Interviewer: The starting design is a nanobody against an HTH arsR-type domain-containing protein from Alphaproteobacteria.

The target sequence is: MQKLFKALASEPRRRILSYLAAEPLTVGEIADNFEMTLPSISRHLALLKEAGLVREQKRGQYVLYSLAKERLADQLYEFLAPFCPDAQRITDERGRKGGRSKARALN

The nanobody sequence is: EVQLVESGGGLVQAGGSLRLSCAASGFTSSPLYMYWYRQAPGKEREWVAAISRGGRTYYADSVKGRFTISRDNSKNTVYLQMNSLKPEDTAVYYCNVLNWDSDGNLVDYWGQGTQVTVSS

Predicted complex (target, then binder):
């Protein structure tokens, strides 16, 4: 829980998450939307990955990042549950894991 | 139902060219990424090229400068223009698409492959 809130406290990291909500992106594609260096974008992605909010998969020589929507939603709803009965119902209704890429075996 | 149909494979002499096509049907949205992979006999399948929905391209070092990936989003079709072909390019070439399924999951779809044979 602490890693989640630390990750979300950064405005650049929240923007990265909003871009990844639309589609999976490489570091270079994410960086096209910022005036930050590639090492800075990579550091933000590492913090987001450590918090479980993004996934990475190697696609040839490049890494593709995607939003772990179900993990983000589950952590936020679990935080809300003790404060609101409606939040608990929403969490229960979302008990199945959300969208995740099912990689085909490449070999 | 999603279908990927590769075409354009065949036999060609070294130094020649081929253009592969892969038509993707059954998607409700434009594919997020389209890929070419290849597998030579006795070897692992290897990545060749990728193109994003926005047209950004990526290539394996072994094919840079010789191969060009492109796509036509109106037809959901990806192409691989292969120039200056070498015998080591001999492989089955596979189309792969990354896209959302009807449930909103990111899913990889694979074609059945097309044979490319480059004679010396």

How does it sit?

Designer: Every structure and outcome here is a computed prediction, with no measured affinity behind it. Numbering runs sequentially along each chain, following no antibody scheme. The binder's L32, Y33 and L106 gather around target P24, while its W47 covers the target's G60, Q61 and Y62. Binder R53, R56 and D108 form salt bridges with target E23, D32 and R59, respectively.

Interviewer: The first round is Y33->I/Y35->E, in CDR1. What changes?

Designer: Y33 touches target P24 and L64 and hydrogen-bonds to E29 and the P24 backbone; Y35 leans on target R59. The pair is predicted to stabilize the complex and gives the new running best. In a shifted pose, I33 meets target Y62 and L64, while E35 salt-bridges target R59 and hydrogen-bonds to Y62. Both the nonpolar fit and the charge pairing could contribute.

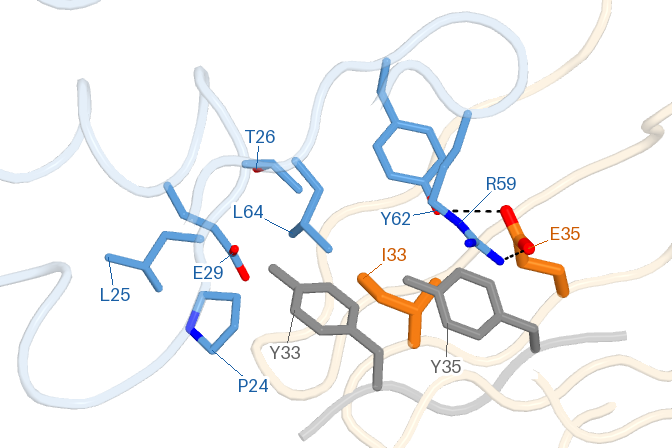
Y33->I/Y35->E near target P24, R59, Y62 and L64, with old side chains gray, new ones orange and target residues blue. Throughout, dashed lines are the polar contacts of just the one model drawn; some don't hold up in repeat predictions, and the text doesn't count them.

Interviewer: What about L32->P/E35->Y, where L32 touches target P24 and E35 holds target R59 and Y62?

Designer: Predicted affinity is far lower, so neither stays. No reliable pose emerges, but losing the carboxylate beside target R59 is a plausible cause. The proline's share can't be separated.

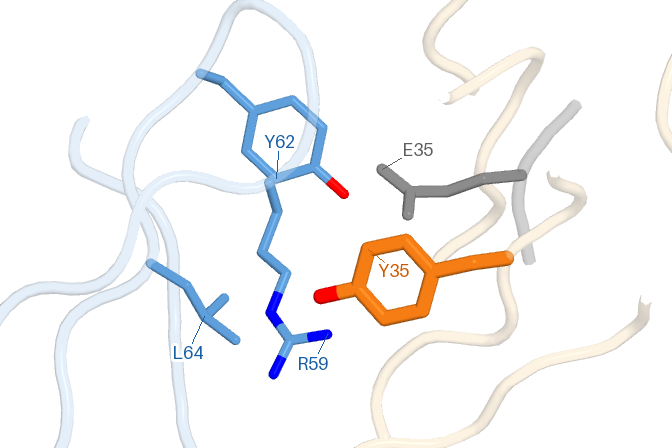
E35->Y beside target R59, Y62 and L64.

Interviewer: And A50->V/N96->G? A50 lies against target Y62, and N96 hydrogen-bonds to target R59.

Designer: This is a far poorer predicted binder and is dropped. Without a trustworthy pose, I can only suggest that valine crowds target Y62, or that glycine gives up a hydrogen bond and loosens the base of CDR3.

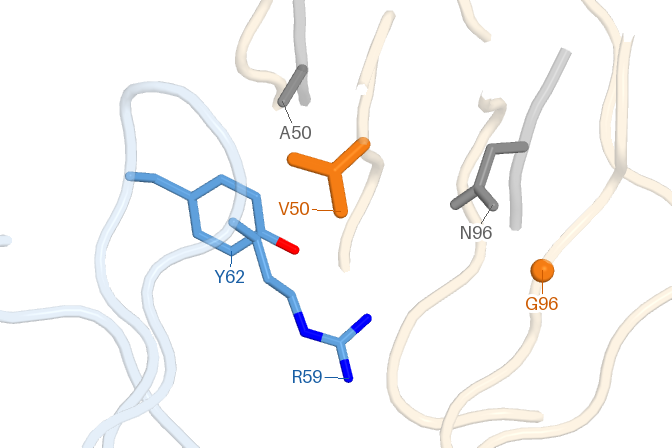
A50->V/N96->G near target R59 and Y62.

Interviewer: Next is R56->M, in CDR2. The arginine touches target G28 and E29, hydrogen-bonds to the G28 backbone and salt-bridges D32.

Designer: The modelled interaction gets stronger, and M56 joins the running best. Methionine still rests on target G28 and E29 but loses both polar links, so the contacts don't explain the gain. Perhaps an uncharged chain covers this helix at a lower cost in shed water.

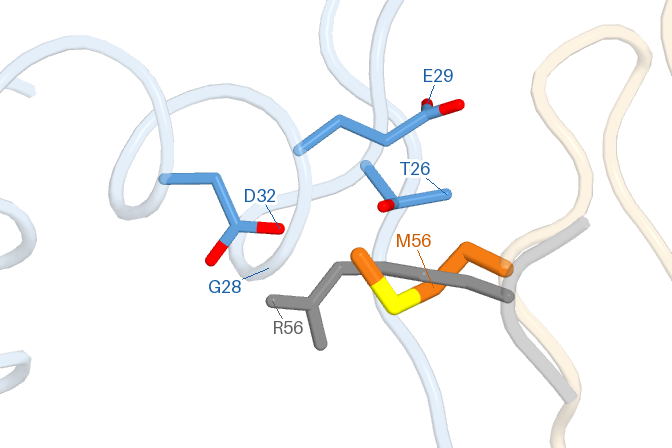
R56->M beside target G28, E29 and D32.

Interviewer: How about E35->L/R53->G? These residues form salt bridges to target R59 and E23, respectively.

Designer: It is predicted to bind far worse, and the running best stands. There is no dependable pose, but neither replacement can form a salt bridge. E35 again looks important, though again it isn't changed alone.

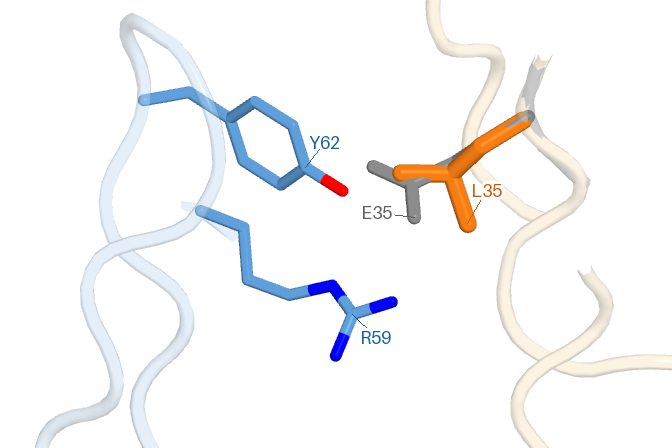
E35->L laid onto the earlier design's pose, beside target R59 and Y62.

Interviewer: Then R53->K/W100->Y, with R53 paired to target E23 and W100 resting on target P24?

Designer: Predicted affinity is about the same, so neither is adopted. Lysine keeps the bridge, suggesting that either positive side chain serves. The smaller tyrosine only grazes target P24.

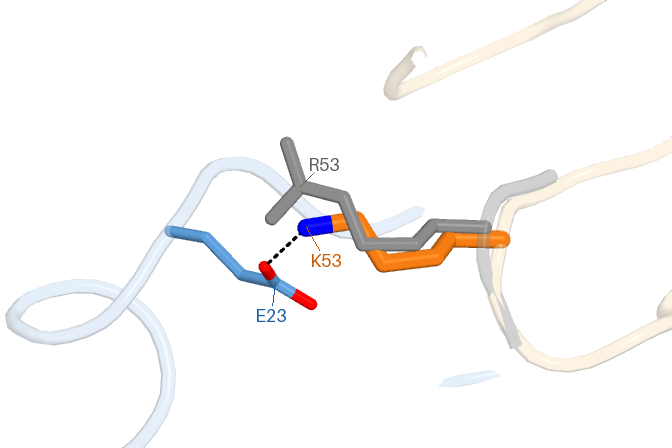
R53->K beside target E23.

Interviewer: What does G54->E do? The glycine hardly reaches target E29.

Designer: It is predicted to destabilize the complex and is left out. The glutamate lands near target E23, so repulsion from this acidic patch is the likely reason.

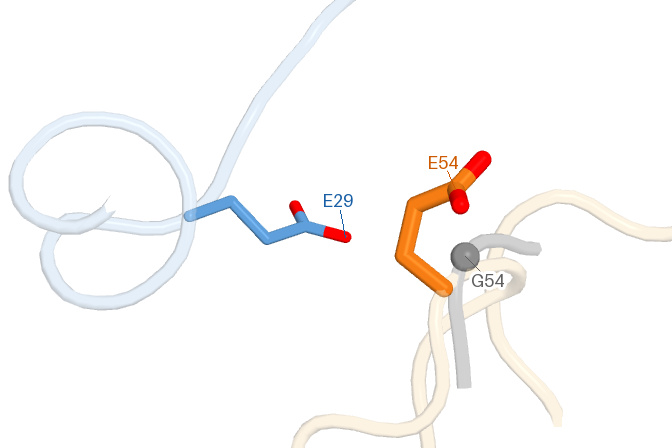
G54->E near target E29.

Interviewer: And L32->H/R53->L, changing the contact with target P24 and the bridge to target E23?

Designer: The modelled interaction gets weaker, so the running best holds. Histidine lies against target E23 and P24, while leucine merely brushes E23 and E29. The missing salt bridge may be responsible, though histidine could contribute.

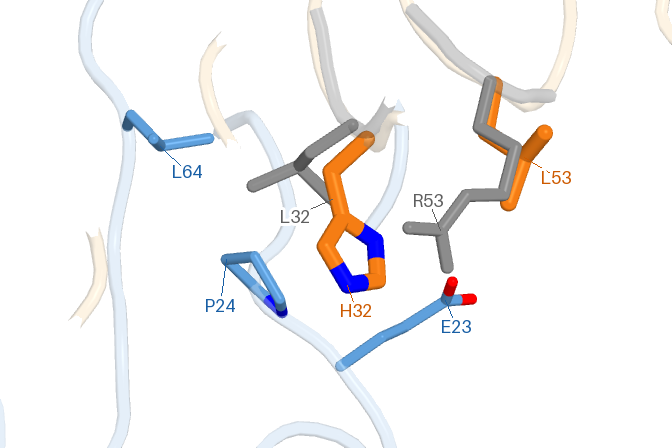
L32->H/R53->L near target E23, P24 and L64.

Interviewer: Now S52->R/G54->R/M56->R/Y58->K. What do the old residues touch?

Designer: S52 hydrogen-bonds to target E29, G54 skims it, and M56 covers target G28 and E29. Y58 hydrogen-bonds to target T26 and rests against Y62. The variant is a poorer predicted binder and is set aside. Its new arginines bridge to target E23, E29 and D32, but the pose shifts, binder R53 loses its bridge, and K58 lacks the link to target T26. Crowded positive charges may displace more than they add.

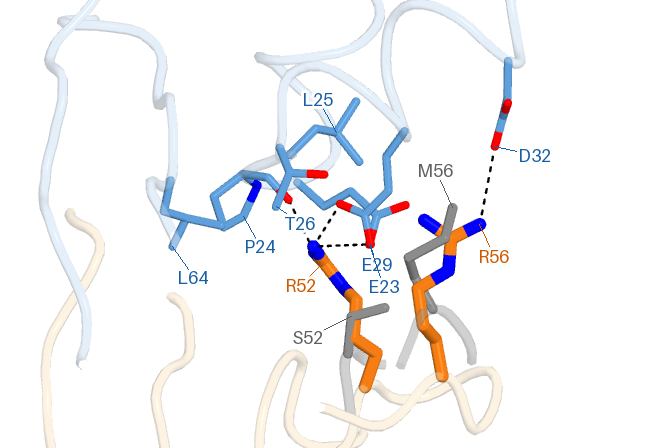
S52->R/M56->R near target E23, P24, E29 and D32.

Interviewer: What about L32->P/S52->A/W100->Y/L106->F? L32 and W100 touch target P24, S52 bonds to target E29, and L106 only skims target P24 and L64.

Designer: This is predicted to bind better and becomes the running best. P32 and Y100 keep contact with target P24, while A52 gives up the hydrogen bond. F106 settles against target P24 and the strand residues R55 to Q57 and L64 to S66, and binder D103 gains a backbone hydrogen bond to target R55. The broad aromatic ring is a plausible source of the gain, though it isn't isolated. Proline's acceptance here also points toward E35->Y as the trouble in round two.

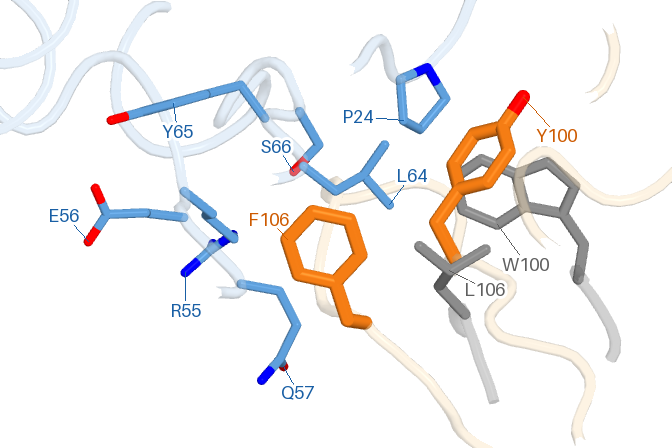
L106->F/W100->Y near target P24, R55, Q57, L64 and S66.

Interviewer: Next, Y59->W/L98->V. Binder Y59 grazes target Q61, and L98 touches target R59 and L64.

Designer: The modelled interaction is essentially unchanged, and neither is kept. Tryptophan stays peripheral. Valine retains target R59 but loses L64, while binder D103 gains a salt bridge to target R55, perhaps compensating.

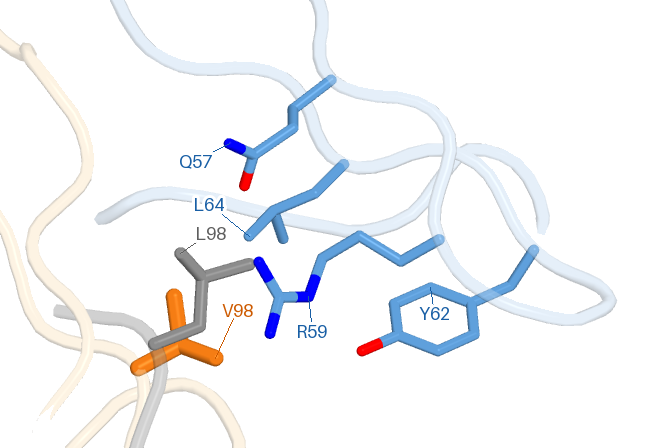
L98->V near target Q57, R59, Y62 and L64.

Interviewer: And L98->V alone, from those same contacts with target R59 and L64?

Designer: Predicted affinity stays about level, so L98 remains. Much the same exchange of contacts appears, suggesting that the shorter chain suffices and the tryptophan adds little.

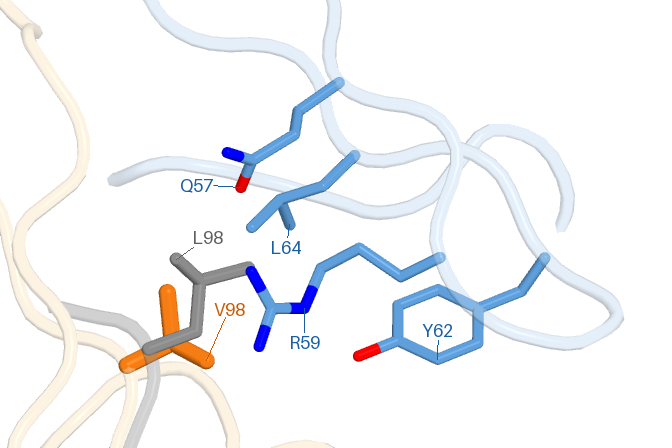
L98->V beside target R59 and L64.

Interviewer: What happens with I33->Y/E35->Y/A52->S/F106->L? I33 touches target Y62 and L64, E35 holds target R59 and Y62, A52 skims target E29, and F106 spans the target's strands.

Designer: Restoring these starting residues is predicted to destabilize the complex greatly, so the running best stays. The pose shifts. Y33 reaches more of the target and S52 makes no hydrogen bond, while Y35 loses the salt bridge and L106 retains only target P24 and S66. Those losses probably outweigh the extra tyrosine contacts.

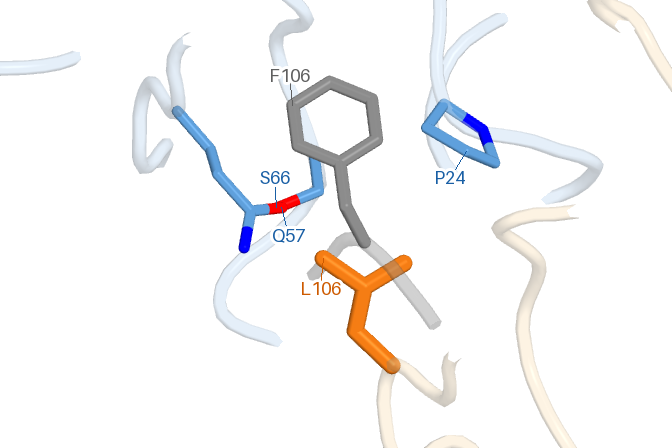
F106->L near target P24, Q57 and S66, with the old binder laid onto the new pose.

Interviewer: And I33->L/Y58->D/G104->D/N105->E?

Designer: I33 sits against target Y62 and L64, while Y58, the G104 backbone and N105 hydrogen-bond to target T26, S66 and R55, respectively. The modelled interaction gets far weaker, and the set is discarded. D104 and E105 do form salt bridges with target K69 and R55. But the pose moves: L33 loses target L64, D58 loses target T26, and E35 loses target Y62. New charge pairs apparently can't repay a disturbed central fit.

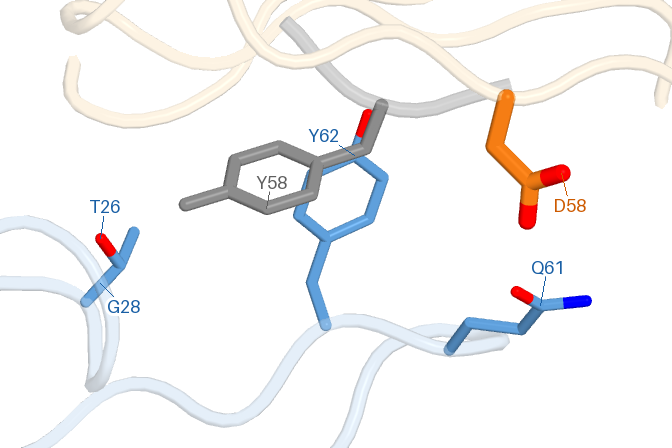
Y58->D near target T26, G28, Q61 and Y62.

Interviewer: How about R53->K/Y59->W, where R53 bridges to target E23 and Y59 brushes target Q61?

Designer: It is predicted to bind about equally well and isn't carried forward. Both contacts persist, consistent with charge mattering at binder position 53 and position 59 lying at the rim.

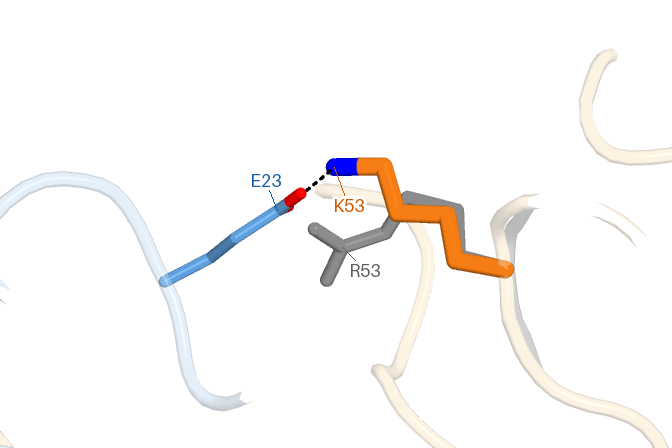
R53->K next to target E23.

Interviewer: And N96->I/L98->V? N96 now only grazes target R59, while L98 touches target R59 and L64.

Designer: Predicted affinity hardly moves, leaving the running best in place. Isoleucine also just skims target R59, and valine repeats its earlier trade. The asparagine's polar group seems dispensable in this design.

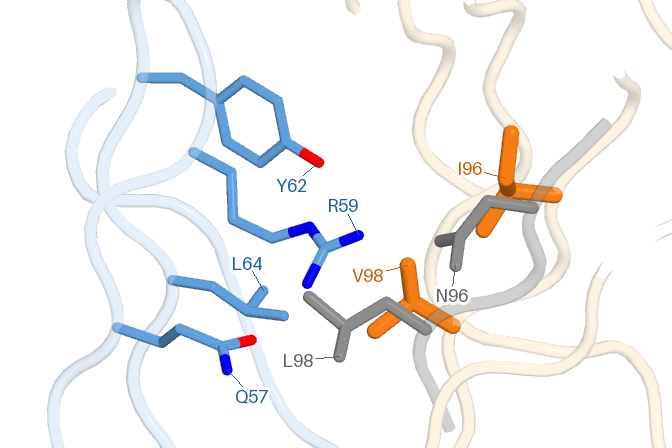
N96->I/L98->V near target Q57, R59, Y62 and L64.

Interviewer: Which design is best overall?

Designer: The one from round ten, a far better predicted binder than the start, with a confidently modelled interface. It carries L32->P/Y33->I/Y35->E/S52->A/R56->M/W100->Y/L106->F.

Its sequence is: EVQLVESGGGLVQAGGSLRLSCAASGFTSSPPIMEWYRQAPGKEREWVAAIARGGMTYYADSVKGRFTISRDNSKNTVYLQMNSLKPEDTAVYYCNVLNYDSDGNFVDYWGQGTQVTVSS

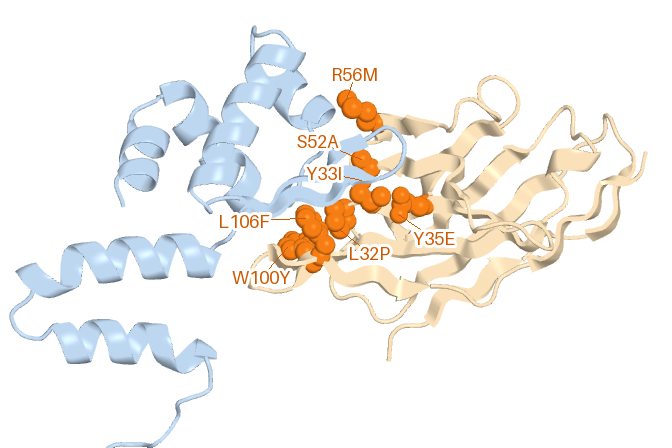
The final complex, with the target pale blue, the binder pale orange and side chains that differ from the start as orange spheres.

Interviewer: So what does this target want from a binder?

Designer: The predictions favor glutamate at binder position 35, facing target R59 and Y62, isoleucine at 33 against target Y62 and L64, and an aromatic ring at 106 across the target's strands. They also favor a positive residue at 53 for target E23, methionine over arginine at 56, and keeping tyrosine at 58 for target T26. Most of these preferences are inferred from grouped substitutions. Binder W47 and D108 keep their contacts but are never varied, while positions 59 and 98 tolerate conservative changes.

The predictions argue against an acid at binder position 54, crowding CDR2 with arginines, pairing a bulkier residue at 50 with glycine at 96, and adding salt bridges at the expense of the fit around target Y62 and L64.